# Shaping a nanobody against a DUF4232 protein

The target is a DUF4232 domain-containing protein from Mycobacteriales.

Target sequence: MDITAHTLSPGMMHRAVELSFALAADTPPCAIGGYPGVDTGEGGPVLHARRTPRGYMGGLPRDDDTPPVVTVLPGRPARAVVEGSAMGPAGEDCPLYTSLAVTAPDSTDTRTVHTTIDTCALEVHPVTS

Starting nanobody, numbered sequentially: QVQLQESGGGLVQAGGSLRLSCAASGFTIKYYNMGWYRQAPGKEREFVAAIFWKKKTNYADSVKGRFTISRDNAKNTVYLQMNSLKPEDTAVYYCAAERMIDFRFNDYWGQGTQVTVSS

This is the structural model for those sequences.
Amino acid sequence: MDITAHTLSPGMMHRAVELSFALAADTPPCAIGGYPGVDTGEGGPVLHARRTPRGYMGGLPRDDDTPPVVTVLPGRPARAVVEGSAMGPAGEDCPLYTSLAVTAPDSTDTRTVHTTIDTCALEVHPVTS
Amino acid sequence: QVQLQESGGGLVQAGGSLRLSCAASGFTIKYYNMGWYRQAPGKEREFVAAIFWKKKTNYADSVKGRFTISRDNAKNTVYLQMNSLKPEDTAVYYCAAERMIDFRFNDYWGQGTQVTVSS
């Protein structure tokens, strides 16, 4: 499973990164469902992403908190959104992290994903298609 | 009652400038993060610029170097100076306020002002 990320367009305080879970070369199709594990990497204290069905910038449709099962096919990755807030509760600045440690749902294989996010708190939503 | 009222939109030729104003009433902007979003026809609303209550600013990549956000807490007003306008900047521009200390999601939105940039 190849894991990549790209930054979504920010809001005022809101930050998001979309993770992509793609088949590695010569890998049979697989199904994944539920929440990735996400911790911050370099830049500040380690944040552990809280599992939430949705947030400001991503997640499951309203009225349905059930994480789907996603079939990952060549050229058809699964996706998940990681969210954060660029300001702490007391109005403080947040660290700029330059990587995330990401574990796909139901996996023990943790990958370092190079991306940036300035945040004091972290959430992750279920994988979707 | 809380209100954000945008003004300053209009028709301008490419390369021109406009200054948008957002006057707040019913609350003081002093402790709010203030910002501008825009929405072009057939597109999702997108972030343009923010100025935090501690005056840190943030801009979308598409407007960096051309747009400047500022705030005047005494006048309860936020401004967006838009220079070097392009046809791609054509949109309805919305002022928004977000509470900076309370993680409750109490966002206020203006009604929007049209900006049209002709080529």

All structures and binding effects here are computed, not measured.

## Around target M12, M13 and R15

Problem 1. Binder M34 grazes target M12, binder K54 target A90 and G91, and binder D107 target Y56. What follows from M to F at position 34, K to Y at 54 and D to I at 107?

Solution. Predicted binding is much weaker, so the start remains the incumbent. No reliable placement emerges to explain why.

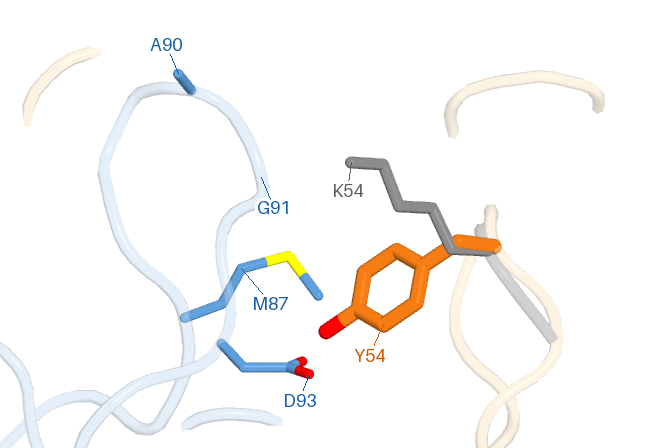
K to Y at 54 near target A90 and G91, with the old side chain gray, the new orange and the target blue. Dashes in these pictures mark polar contacts in a single prediction; some don't hold up in repeat predictions, and the text doesn't count them.

Problem 2. Binder A50 and F52 press on target M12, which G35 skims; F52 also meets target M13 and M87. What about G to L at position 35, A to V at 50, F to V at 52 and K to H at 54?

Solution. These mutations are expected to hurt badly and are dropped. The pose is uncertain, though crowding of target M12 is plausible.

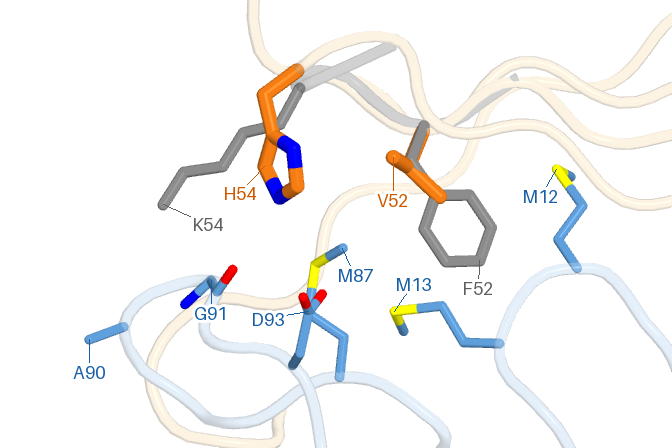
F to V at 52 and K to H at 54, near target M13, M87 and G91.

Problem 3. Binder N33 and F52 touch target M13, N58 brushes target R15, and E98 hydrogen-bonds to target H14. How do N to D at position 33, F to S at 52, N to D at 58 and E to N at 98 fare?

Solution. The variant is predicted to bind more tightly and becomes the incumbent. Binder D58 forms a salt bridge with target R15 and a hydrogen bond to the target M13 backbone. Binder S52 still meets target M13 and M87, while D33 and N98 rest on target M12; position 98 loses its hydrogen bond. Pairing an acid with arginine probably helps, but no mutation is isolated.

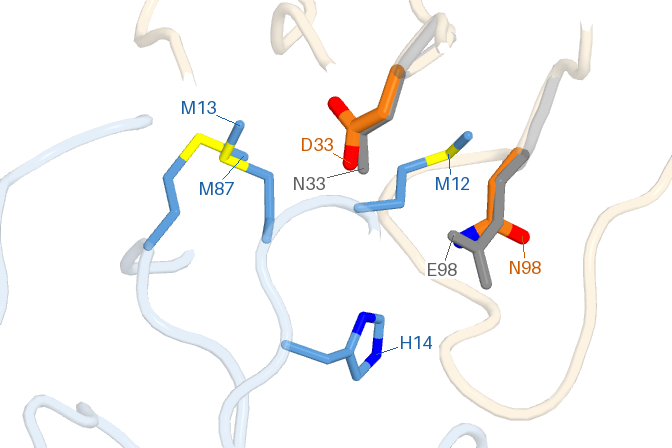
E to N at 98 and N to D at 33, beside target M12, M13 and H14.

Problem 4. Binder K54 touches target G91, D58 pairs with target R15, and N98 meets target M12. What happens with K to I at position 54, D to E at 58 and N to L at 98?

Solution. Far weaker binding is predicted, and the incumbent stays. No dependable complex appears; glutamate keeps the charge but may be too long for the same geometry.

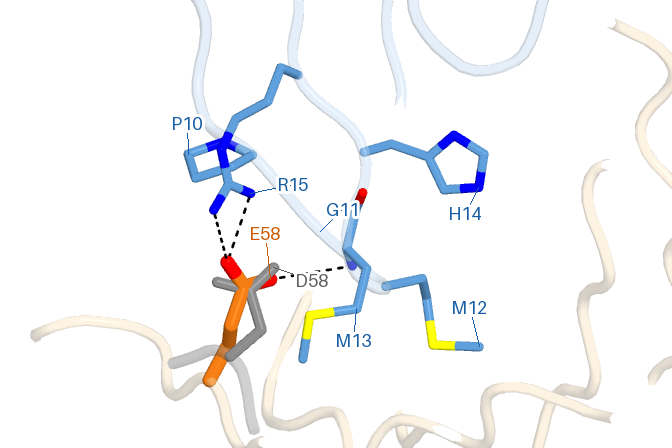
D to E at 58, near target M13 and R15.

Problem 5. Binder D33 lies against target M12, which A96 only skims. How about D to W at position 33, K to W at 54, D to L at 58 and A to W at 96?

Solution. The set is expected to hurt greatly and is discarded. Its placement is unclear, but leucine cannot form a salt bridge, and the tryptophans may not fit.

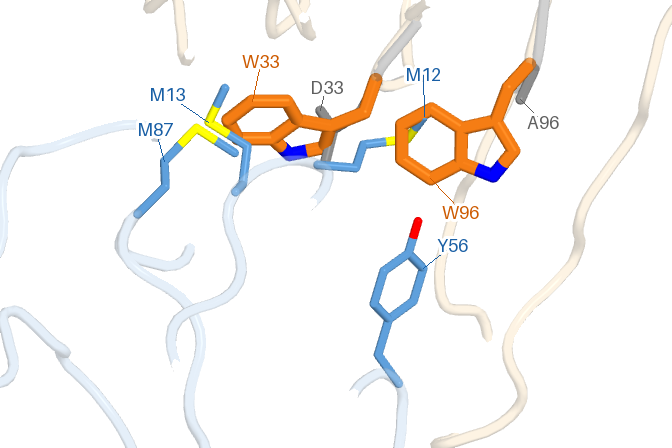
D to W at 33 and A to W at 96, around target M12 and Y56.

## Target H14, Y56 and the neighbouring methionines

Problem 6. Binder W53 lightly contacts target M87 and P89, as T57 does target M13, and F105 target Y56 and R62. What comes of W to Y at position 53, T to L at 57 and F to Y at 105?

Solution. Together they are expected to help, and all carry forward. Binder Y105 hydrogen-bonds to target H14 and nestles against it and target G55 and Y56. Binder Y37 regains a hydrogen bond to the target M12 backbone, though some packing elsewhere is lost. Positions 53 and 57 stay marginal, so the added hydroxyl at 105 is a plausible, unproven cause.

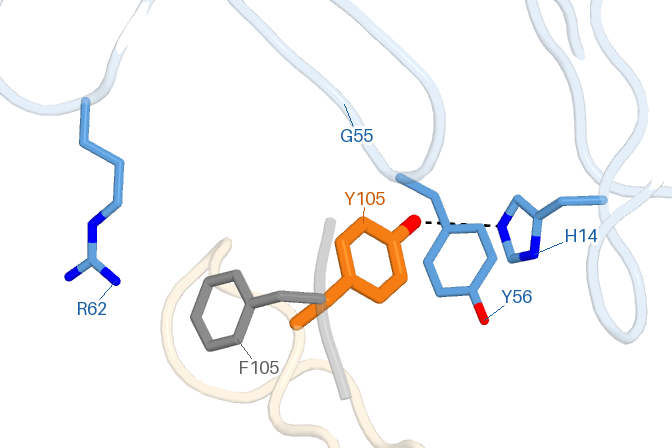
F to Y at 105, with target H14, G55 and Y56.

Problem 7. Binder S52 and D58 both contact target M13, and I51 grazes it. What do I to P at position 51, S to R at 52 and D to L at 58 do?

Solution. The incumbent stands, as predicted binding is much weaker. With no trustworthy pose, the suspects are proline distorting the backbone, arginine's bulk and the missing acid.

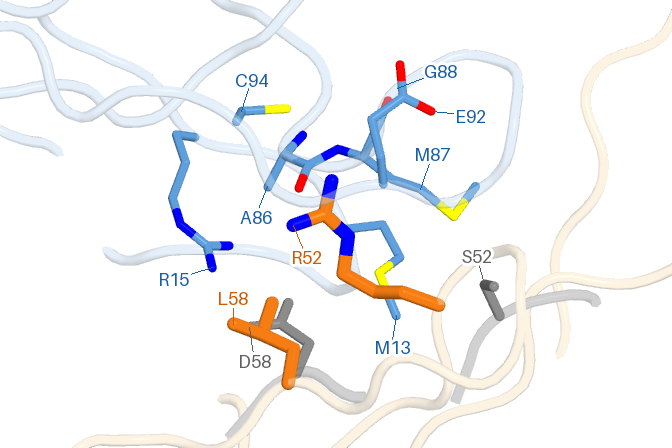
S to R at 52 and D to L at 58, near target M13, R15 and M87.

Problem 8. Binder Y105 holds target H14, while binder M34, I51 and D107 hardly reach the target. What results from M to G at position 34, I to Y at 51, Y to N at 105 and D to E at 107?

Solution. This variant is predicted to bind more weakly and is set aside. Binder N105 and E107 make no lasting contact. Losing the tyrosine ring probably outweighs new packing by binder K56 and R104.

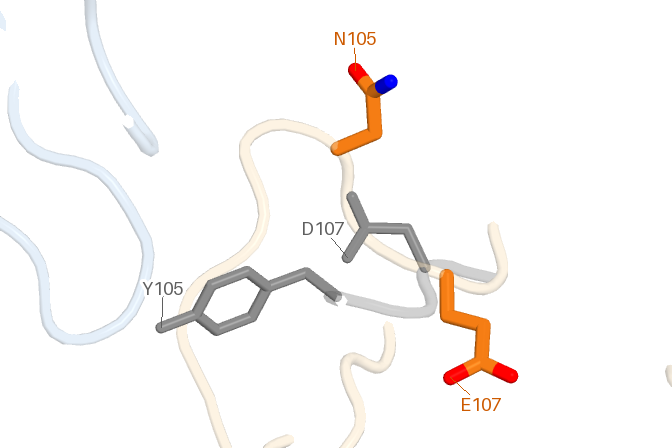
Y to N at 105 and D to E at 107, with no target residue near enough to draw.

Problem 9. Binder A50 sits against target M12, with D33 at its fringe, and Y53 skims target M87. What about D to W at position 33, A to F at 50, Y to I at 53 and Y to S at 105?

Solution. Expected to hurt severely, these are not kept. The binder finds no settled position, perhaps because large rings crowd target M12 while serine falls short of target H14.

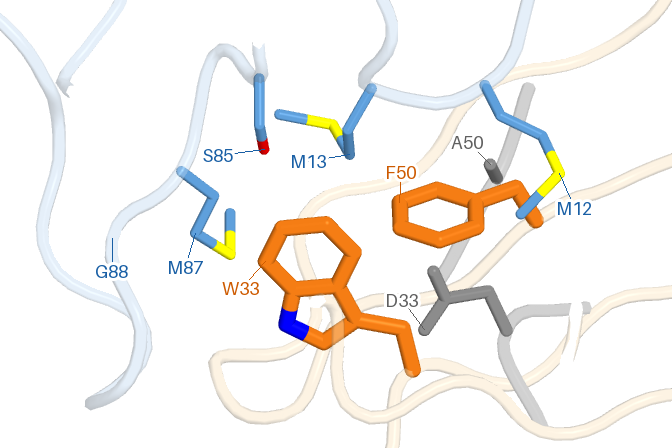
D to W at 33 and A to F at 50, by target M12, M13 and M87.

Problem 10. Binder G35 and L57 lightly touch target M12 and M13, respectively. How do G to W at position 35, L to K at 57, D to M at 58 and Y to F at 105 fare?

Solution. Much weaker binding is predicted, leaving the incumbent in place. Contacts cannot be assigned, but phenylalanine at 105 was tolerated earlier, so it is unlikely to be the whole cause.

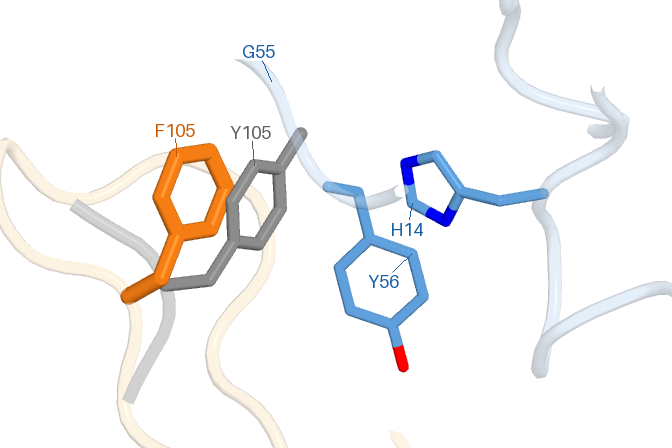
Y to F at 105, beside target H14, G55 and Y56.

## The target's P89 to D93 loop and the central patch

Problem 11. Binder K30 and Y31 lack stable contacts. Binder K54 hydrogen-bonds to the target P89 backbone and touches target G91, while D107 grazes target Y56. What follows from K to S at position 30, Y to D at 31, K to L at 54 and D to E at 107?

Solution. Tighter binding is predicted, making this the incumbent. Binder L54 lies against target A90 and G91, small residues that suit a nonpolar partner. Binder E107 contacts and hydrogen-bonds to target Y56, perhaps through its longer reach. It did neither in round 8, so context seems to matter, and credit cannot be divided.

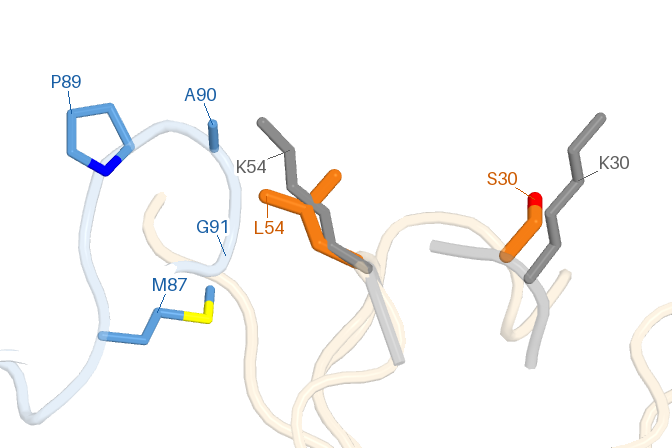
K to L at 54 and K to S at 30, with target P89, A90 and G91.

Problem 12. Binder M34 and A96 skim target M12, as I51 and L57 do target M13. What happens with M to V at position 34, I to H at 51, L to I at 57 and A to L at 96?

Solution. The combination is expected to hurt greatly and is dropped. Binder L96 now presses on target M12, but N98 loses its packing and D58 its backbone hydrogen bond, despite gains elsewhere. Added bulk may displace better contacts.

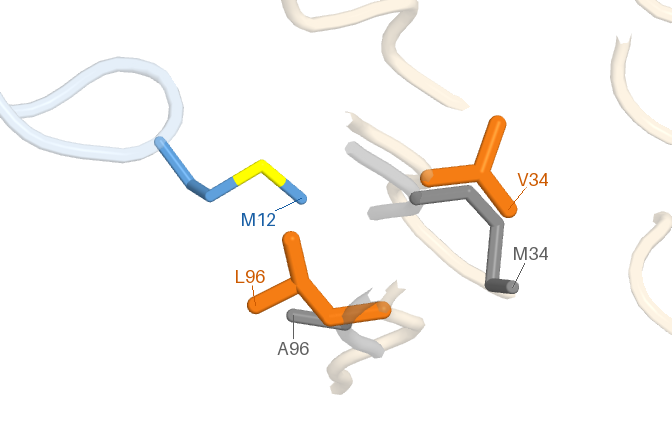
A to L at 96 and M to V at 34, near target M12.

Problem 13. Binder A50 meets target M12, which A97 brushes, and S52 meets target M13 and M87. How about A to V at position 50, S to F at 52 and A to V at 97?

Solution. Predicted binding weakens sharply, and the incumbent holds. No convincing pose emerges. The start accommodated F52, so crowding by the valines, or the combination, is the likelier cause.

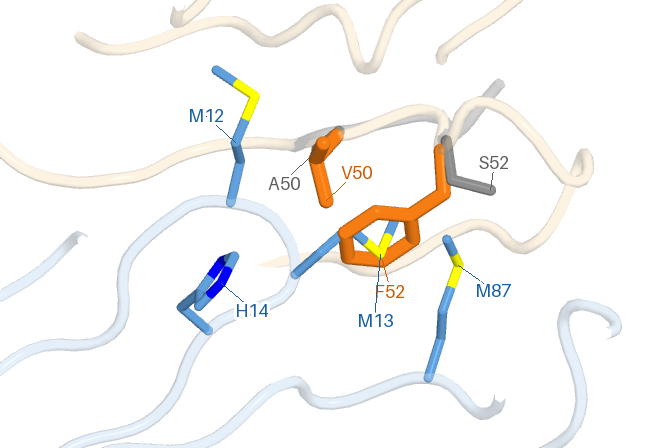
S to F at 52 and A to V at 50, with target M12, M13 and M87.

Problem 14. Binder D33 is marginal, L54 covers target A90 and G91, D58 pairs with target R15, and E107 bonds to target Y56. What comes of D to S at position 33, L to V at 54, D to G at 58 and E to L at 107?

Solution. The variant is predicted to bind far more weakly and is discarded. It cannot be placed reliably, possibly because the acids at 58 and 107 are gone.

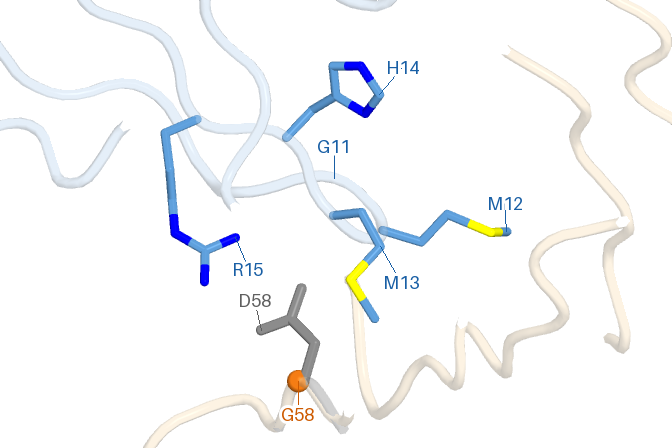
D to G at 58, near target M13 and R15.

Problem 15. Binder A50 touches target M12, I51 skims target M13, and D58 and Y105 engage target R15 and H14, respectively. What do A to W at position 50, I to L at 51, D to Q at 58 and Y to Q at 105 do?

Solution. They are expected to hurt badly, and none is kept. The pose is unresolved, but glutamine supplies neither a charge nor a ring.

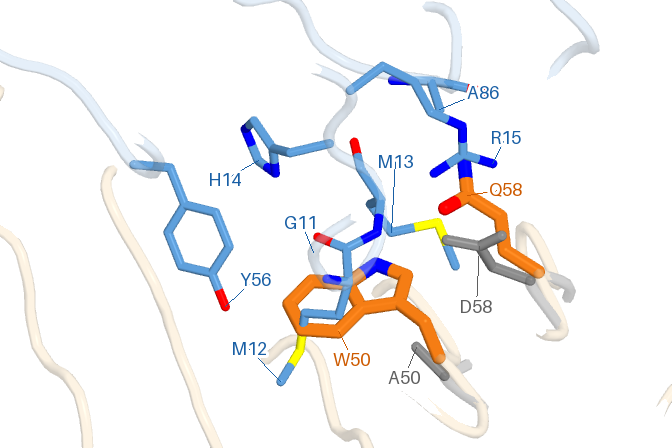
D to Q at 58 and A to W at 50, around target M12, M13 and R15.

Problem 16. Binder K56 rests on target M87 and E92 and forms a salt bridge with target D93. What about A to L at position 50, K to F at 56, D to V at 58 and Y to V at 105?

Solution. Much weaker binding is predicted, so the incumbent remains. No credible complex forms, plausibly because nonpolar side chains leave target R15 and D93 unpaired.

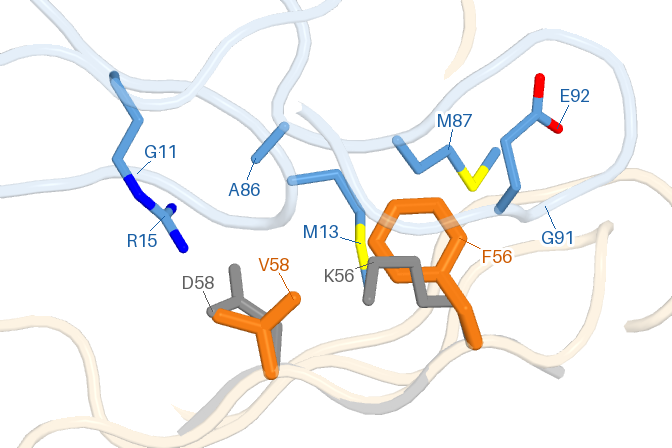
K to F at 56 and D to V at 58, near target R15, M87 and E92.

## What the target wants

The best design comes from round 11, retains the mutations of rounds 3 and 6, and is predicted to bind far more tightly than the start.

Final sequence: QVQLQESGGGLVQAGGSLRLSCAASGFTISDYDMGWYRQAPGKEREFVAAISYLKKLDYADSVKGRFTISRDNAKNTVYLQMNSLKPEDTAVYYCAANRMIDFRYNEYWGQGTQVTVSS

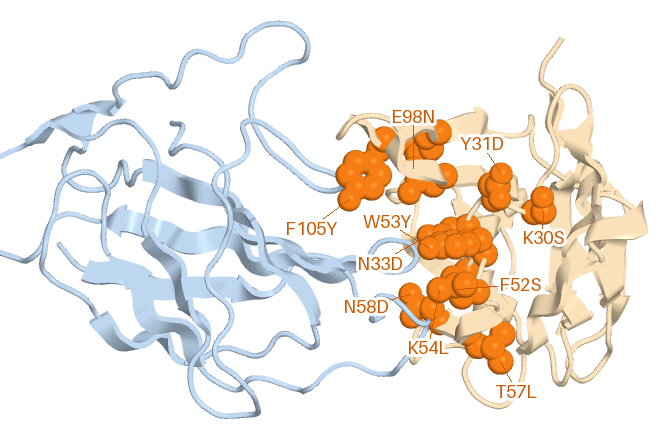
The final complex, target pale blue and binder pale orange, with mutated side chains as orange spheres.

The predictions favor aspartate at binder position 58 for target R15 and the M13 backbone, and tyrosine at 105 for target H14, G55 and Y56. Binder Y37, F47, A50 and N98 surround target M12, while S52 and Y53 meet target M87. In support, they favor leucine at 54 against target A90 and G91, lysine at 56 opposite target D93, and glutamate at 107 for target Y56.

They disfavor replacing binder D58 or Y105 and adding bulk at 35, 50 or 96, where target M12 seems to need room. Since every round changes several residues, each preference remains an inference.